# Shaping a minibinder against the RusA resolvase

The binder covers a mostly helical face of RusA, a prophage-encoded Holliday junction resolvase from Bacillota. This surface runs from an exposed aromatic ring, through a charged and polar middle, to a hydrophobic patch bordered by arginine.

Target sequence: MIRIEVPGVPPSLNQMRNTHHFQWNRLKKEWAQTIFLVAARNKPATPLDQAIVTLTYHFRDRRRRDPDNYSGKFILDPLVELGFLVDDSFDHIELRHRQGKVDSKNPRVVICIEEAG

The starting binder, a helical design of 78 residues: SEIERLRREIEELIEQARREARSPETKQEVAIVAAQVEKRLLGARGFEEEEDVITALKMMVDLLQDLLAYIREENANQ

In silico complex, binder last:
């Protein structure tokens, strides 16, 4: 099992709708950099073909958040590009979204990747 | 070394972005990106493998090149 703690919580789909395409592309690249910095030493020798990916969000406060407003795209795309996963389609992963304990001092996402099969 | 070249390129790209940004909104964005890149430069020093340091630095160069291209496009449309 690969466990990665990434500082920060990625933007919601609502926040992304208000973002110009240049800023959106830069934000994607920043998330990819952050994931690489915290996770590169845990990269598997070959990308996982079948995986269960669990994203646990530790939000900074208790405001209402709807899970369908959090796609995981800014996390899954880097995981494919950096060689953790072969692909992030239904044929390759099961994606699980969880809410963790609120943490106003250290909002973050915990990524757990388990090889399936 | 490749690492020293990439670090110098990062610093030069940040400096160029700071000089060329005109609007207050774009100046603020440059400041935010520069601060994040400085933090990531410190994080990359923790890698044991030179290949991982180089990969991290190349990702920072790519992001900064995009930022500078955005600034130049914005300026050309004035």
């Amino acid at each position: 099992m690969i466990r990665i703690e990434v500082p920060g919580v990625p933007p919601s789909l609502n926040q992304m709708r208000n973002t110009h395409h240049f800023q959106w592309n830069r934000l994607k690249k920043e998330w990819a950099q952050t994931i690489f910095l915290v996770a590169a030493r845990n990269k598997p020798a070959t990308p996982l073909d079948q995986a269960i990916v669990t994203l646990t969000y530790h939000f900074r406060d208790r405001r209402r958040r709807d899970p369908d407003n959090y796609s995981g795209k800014f996390i899954l795309d880097p995981l494919v590009e950096l060689g953790f996963l072969v692909d992030d389609s239904f044929d390759h992963i099961e994606l699980r979204h969880r809410q963790g304990k609120v943490d106003s001092k250290n909002p973050r996402v915990v990524i757990c990747i388990e090889e399936a099969g | 070394s490749e690492i020293e070249r990439l670090r110098r390129e990062i610093e030069e790209l940040i400096e160029q972005a700071r000089r060329e940004a005109r609007s207050p909104e774009t100046k603020q964005e440059v400041a935010i990106v520069a601060a994040q890149v400085e933090k990531r430069l410190l994080g990359a020093r923790g890698f044991e493998e030179e290949e991982d340091v180089i990969t991290a630095l190349k990702m920072m160069v790519d992001l900064l090149q995009d930022l500078l291209a955005y600034i130049r496009e914005e300026n050309a449309n004035q």

All structures and binding changes here come from computational prediction, and none is measured. Each mutant is compared with the reference, meaning the best design so far. Replacements are always in the binder, and target residues are labelled as such.

## D52L

D52, on the binder's third helix, lies against target F36. Leucine here is predicted to stabilize the complex, and the mutant becomes the reference. L52 touches target F36 and A40, probably suiting this greasy patch better than a carboxylate does. Binder V33 also meets target R26, and binder E49 gains a salt bridge to target R41.

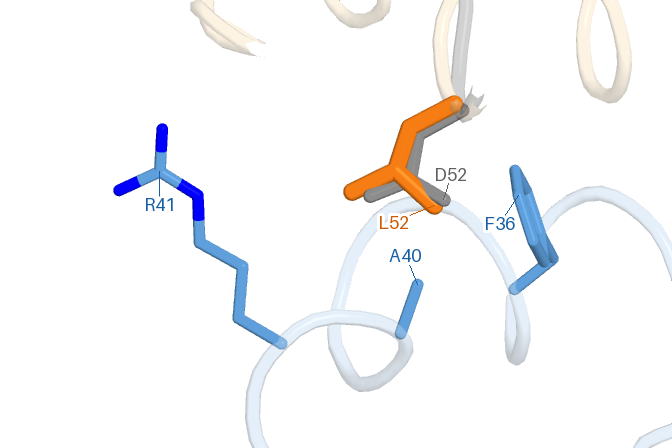
D52L, with the old side chain in gray, the new one in orange, and target F36, A40 and R41 in blue. These views use one predicted model apiece and draw its polar contacts as dashes; only those that persist from model to model count as bonds in the text.

## R40L and L67P

Binder R40 lies along target E30, Q33 and L37, hydrogen bonding to the E30 backbone and T34, while binder L67 touches target F22. The modelled interface deteriorates sharply, leaving no reliable binding arrangement. Lost hydrogen bonds or a proline-distorted helix could each be responsible.

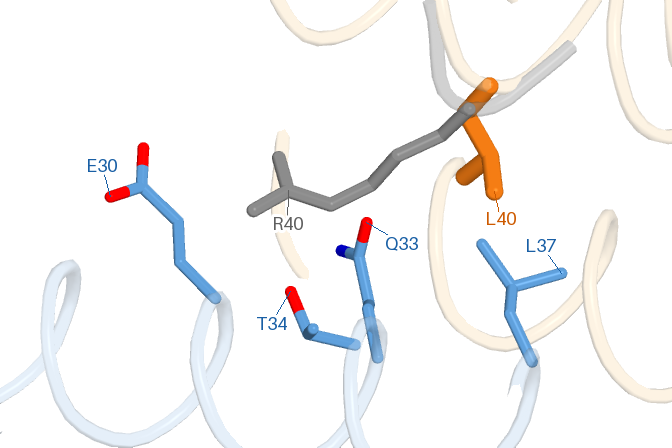
R40L overlaid on the reference pose, with target E30, Q33, T34 and L37.

## E49Y and L52I

Loop residue E49 pairs with target R41, and L52 rests on target F36 and A40. These replacements are predicted to destabilize the complex greatly, and the binder cannot be placed with confidence. Tyrosine removes a charge and beta-branched isoleucine may fit the helix poorly, but their effects cannot be separated.

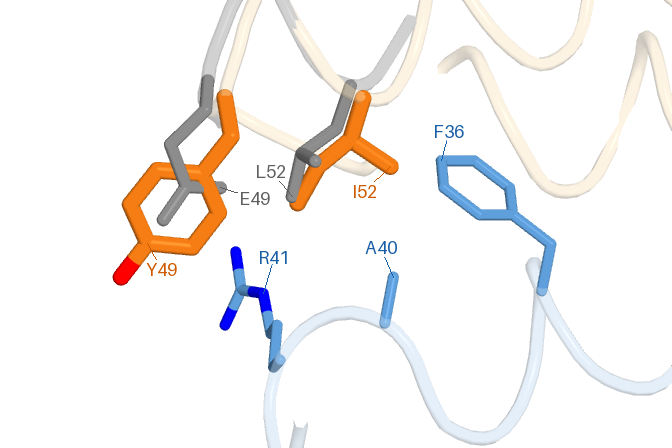
E49Y and L52I overlaid on the reference pose, with target F36, A40 and R41.

## Q36E and D62P

Binder Q36 grazes target E30, and D62 forms a salt bridge with target K29. Severe destabilization is predicted, with no dependable pose. Plausibly, glutamate repels target E30, proline disrupts both the salt bridge and the third helix, or the two problems combine.

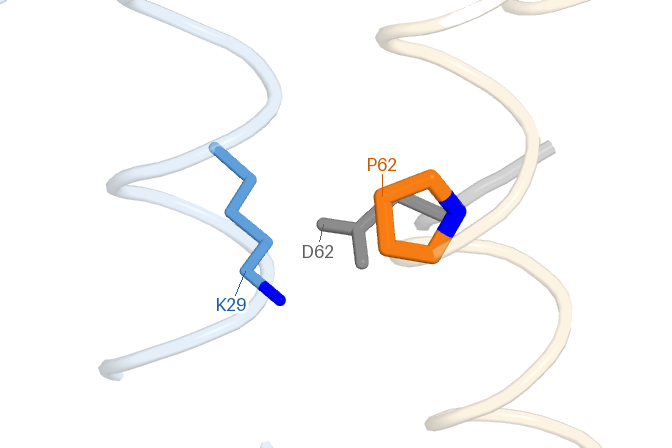
D62P overlaid on the reference pose, with target K29.

## L52F and Y70F

L52 contacts target F36 and A40, while Y70 leans on target F22. The modelled interface is essentially unchanged in quality, so the reference stays. F52 additionally reaches target R41, whereas F70 has no consistent partner. A gain at one site may offset a loss at the other.

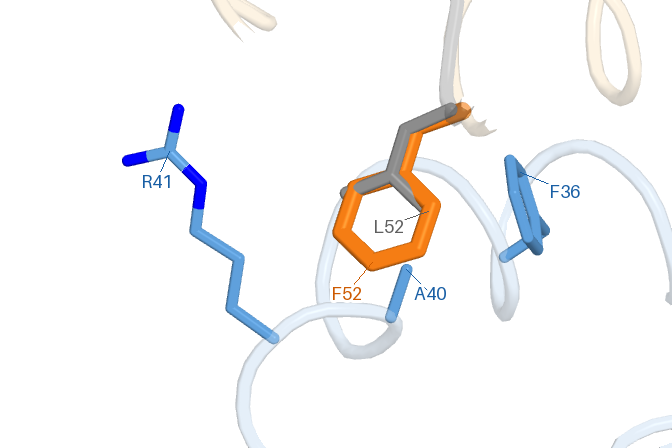
L52F beside target F36, A40 and R41.

## A56S and Y70A

A56 sits against target F36, and Y70 against target F22. With both replaced, the modelled interface deteriorates badly and no trustworthy pose emerges. Serine brings a hydroxyl to a hydrophobic contact and alanine removes an aromatic ring, so either could be costly.

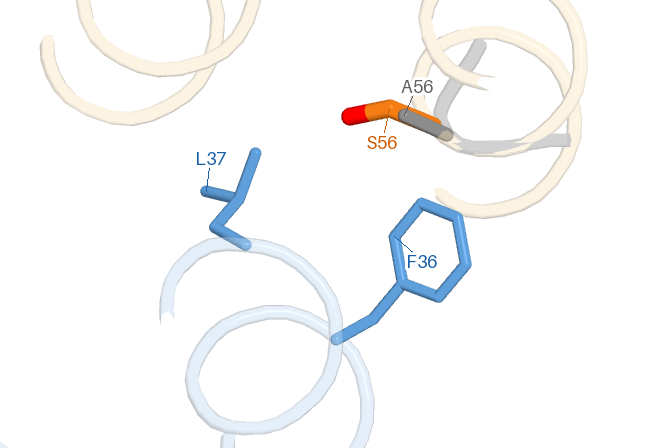
A56S beside target F36 and L37.

## F47L and Y70L

From the binder's loop, F47 covers target F36, L37 and A40, while Y70 meets target F22. The double leucine mutant is predicted to destabilize the complex strongly. L70 still touches target F22, but L47 retains only target L37, and the binder's E49 salt bridge disappears. Thinner coverage of the patch may contribute.

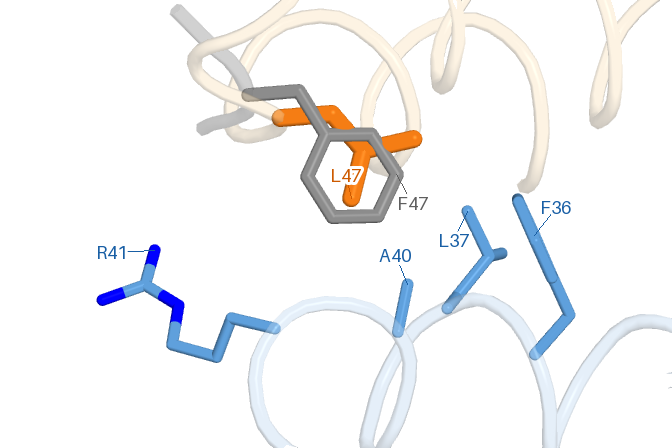
F47L with target F36, L37, A40 and R41.

## F47M

Here F47, which spans target F36, L37 and A40, is replaced alone. The modelled interface deteriorates greatly. Methionine keeps target F36 and L37 but misses A40, and binder V33 leaves target R26. A flexible chain seems a poor substitute for a broad, rigid ring.

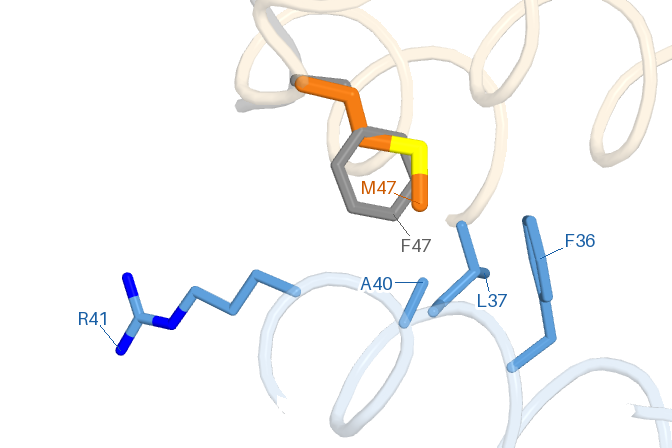
F47M with target F36, L37, A40 and R41.

## Q36N and M60V

Binder Q36 and M60 make only glancing contact with target E30 and Q33, respectively. The modelled interface improves, and both replacements enter the reference. N36 now rests against target E30 and hydrogen bonds to it, while V60 remains marginal. The shorter amide may be better positioned, although a contribution from valine cannot be excluded.

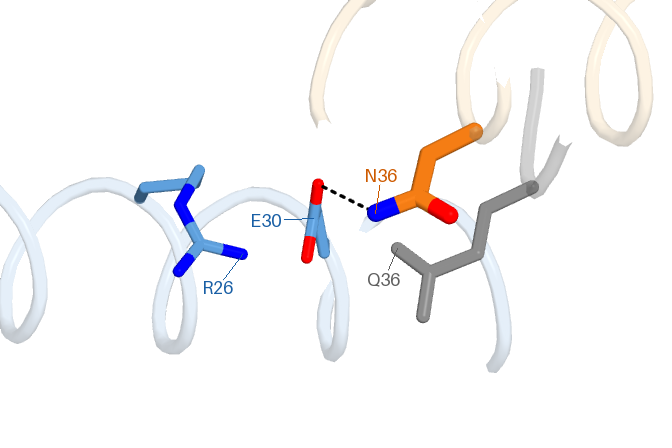
Q36N near target R26 and E30.

## N36Y

Tyrosine takes the place of N36, the hydrogen bond partner of target E30. The prediction is a heavily destabilized complex with no credible docking geometry. The ring is probably too bulky for this polar spot.

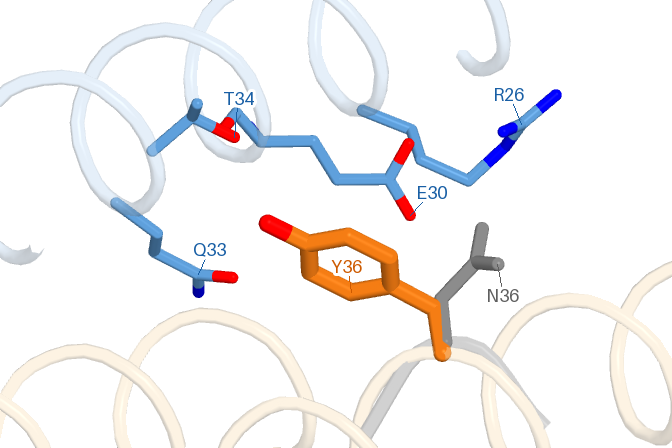
N36Y overlaid on the reference pose, with target R26, E30, Q33 and T34.

## F47Y

This replacement adds a hydroxyl to the ring covering target F36, L37 and A40. The modelled interface deteriorates steeply. Y47 hydrogen bonds to the backbone of target F36 and L37 but keeps its packing only with L37. Binder E29 loses target F22, binder R40 its bond to the target E30 backbone, and binder E49 its salt bridge. Accommodating the hydroxyl apparently costs more than the new bonds repay.

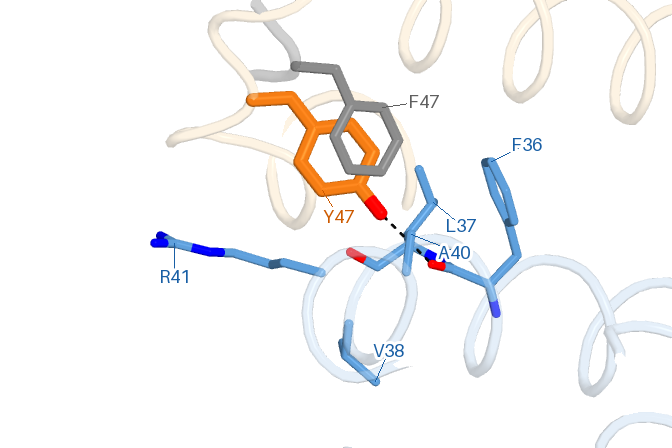
F47Y among target F36, L37, V38, A40 and R41.

## E15R and R40N

E15, on the first helix, has no regular target partner. Binder R40 hydrogen bonds to target Q33, T34 and the E30 backbone, and lies against Q33 and L37. The pair is predicted to stabilize the complex greatly, and both replacements are carried forward.

R15 makes no steady contact either, while N40 concentrates on target Q33. Binder N36 switches its hydrogen bond from target E30 to Q33, as binder M59 gives up its backbone bond there. Binder I32 takes over packing against target R26 from E29, which gains a bond to target Q23. A compact residue at 40 may let the second helix settle better, though E15R could also help indirectly.

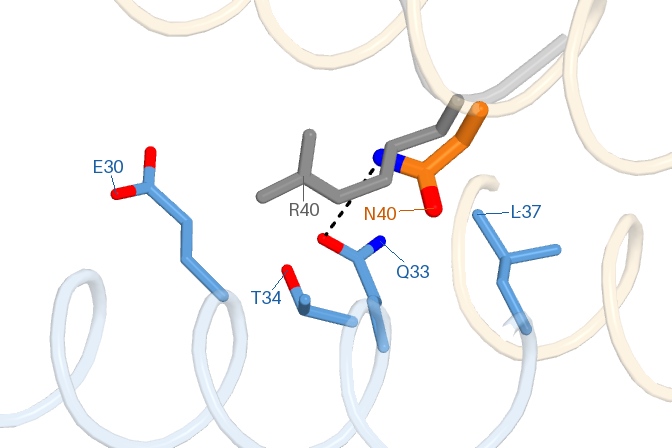
R40N with target E30, Q33, T34 and L37.

## N40Y and E49N

N40 hydrogen bonds to target Q33, and E49 pairs with target R41. This mutant is predicted to destabilize the complex. Y40 touches target Q33 and L37 without that bond, and N49 finds no lasting partner. Binder N36 turns back to target E30, while I32 and L63 lose target R26. Either lost polar interaction might matter.

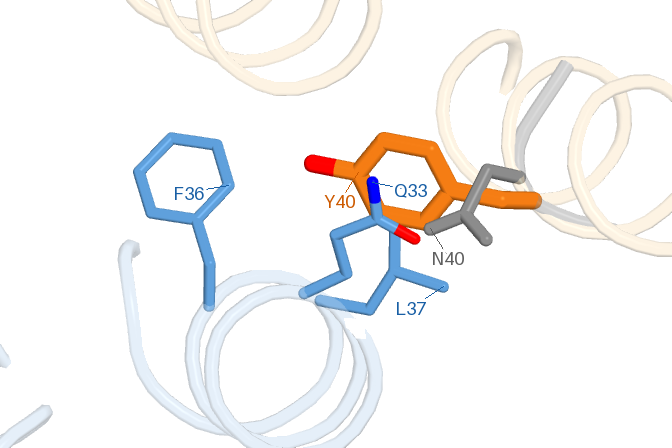
N40Y with target Q33, F36 and L37.

## E29S

Binder E29 touches target F22, hydrogen bonds to target Q23 and forms a salt bridge with target R26. With serine, the modelled interface deteriorates severely. Only the Q23 bond survives at this position. Binder I32 and L63 also lose target R26, and D66 loses its bond to target N25, suggesting that glutamate helps hold its neighbors in register.

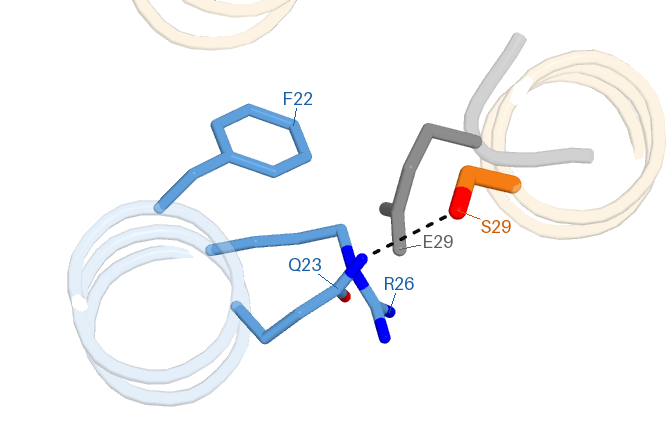
E29S near target F22, Q23 and R26.

## N40Y

N40, bonded to target Q33, now becomes tyrosine with E49 left intact. The modelled interface deteriorates. Y40 reaches target Q33 and L37, but neither it nor binder N36 hydrogen bonds to Q33, and I32 leaves target R26. Extra nonpolar contact seemingly cannot make up for the amide network.

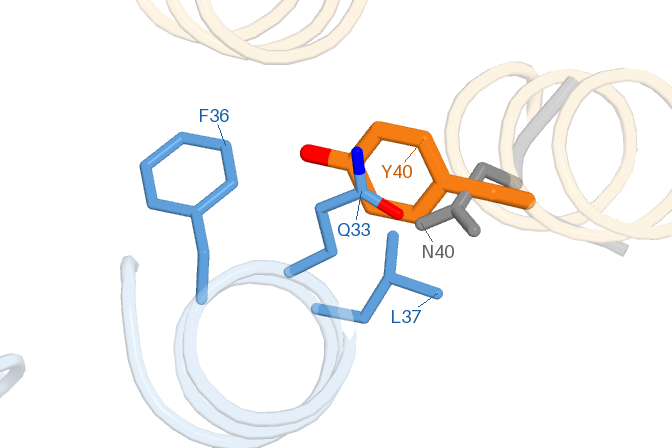
N40Y beside target Q33, F36 and L37.

## E49M and M59A

E49 pairs with target R41, while M59 nestles among target A32, Q33 and F36. A large destabilization is predicted, and the binder's placement becomes uncertain. Alanine probably leaves a central gap, but the salt bridge is removed at the same time.

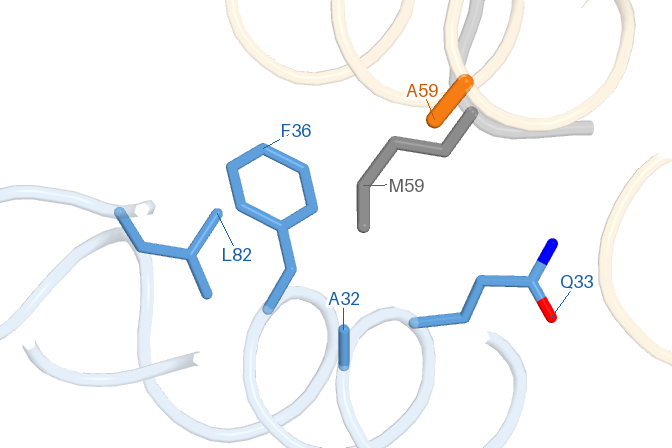
M59A overlaid on the reference pose, with target A32, Q33, F36 and L82.

## Y70A

In the current reference, Y70 contacts target H20 and F22. Trimming it to alanine is predicted to destabilize the complex greatly. A70 keeps only target F22, binder E29 loses target F22 and Q23, and I32 loses target R26. New contacts nearer the middle do not compensate, so a large ring may help seat this end.

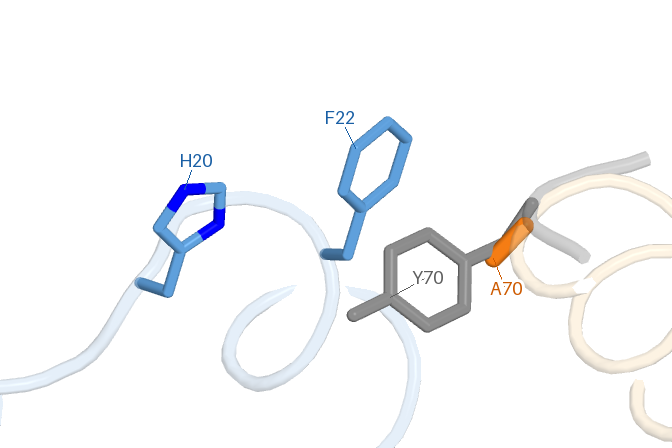
Y70A beside target H20 and F22.

## N40H and E48W

N40 bonds to target Q33, whereas loop residue E48 now has no persistent contact. The modelled interface deteriorates drastically, and the binder shifts. H40 keeps the bond and adds target L37, while W48 only brushes target R41. Binder N36 loses its bond to target Q33, and I32 leaves target R26. Added bulk at either site could drive the movement.

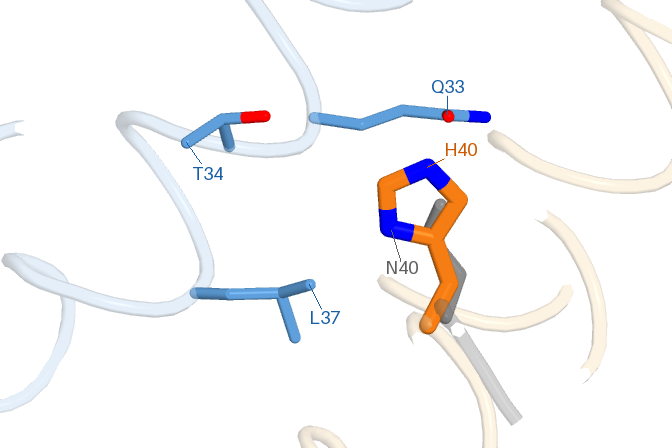
N40H with target Q33, T34 and L37.

## E29D

Aspartate shortens binder E29, the partner of target F22, Q23 and R26, while preserving its charge. This is predicted to destabilize the complex, though less than serine does. D29 holds only target Q23, and binder I32 and L63 lose target R26. The charge apparently needs glutamate's reach to form the salt bridge.

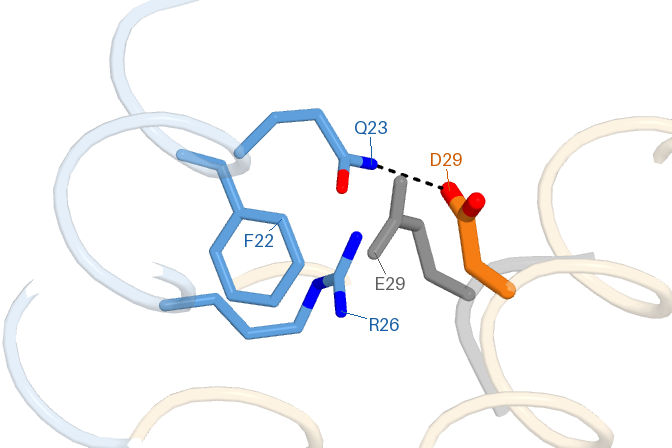
E29D near target F22, Q23 and R26.

## E15R, Q36N, R40N, D52L and M60V together

The best design carries these five replacements, and its confidently modelled interface is greatly improved over the start.

Final sequence: SEIERLRREIEELIRQARREARSPETKQEVAIVAANVEKNLLGARGFEEEELVITALKMVVDLLQDLLAYIREENANQ

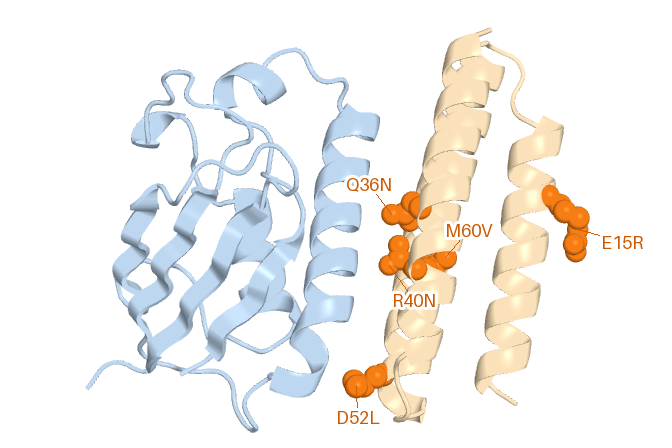
The whole final complex, with the target in pale blue, the binder in pale orange and the replaced side chains as orange spheres.

## What this target wants from a binder

At the hydrophobic patch of target F36, L37 and A40, the predictions favor phenylalanine at binder position 47 and a nonpolar residue such as leucine at 52. Binder T55, A56 and M59 complete the cover and E49 pairs with target R41, although none of these is tested alone.

In the polar middle, the favored design has compact amides at binder positions 36 and 40, both bonded to target Q33, with acidic D62 and D66 facing target K29. At the far end, the predictions prefer a full-length glutamate at binder position 29 for target F22, Q23 and R26, and a large ring at 70 for target H20 and F22. Binder I32, L63 and L67 add nonpolar packing nearby.

The predictions argue against tyrosine at binder positions 36, 40 or 47, methionine at 47, a shorter side chain at 29 and alanine at 70. Proline in the third helix also looks risky, though it appears only alongside other replacements.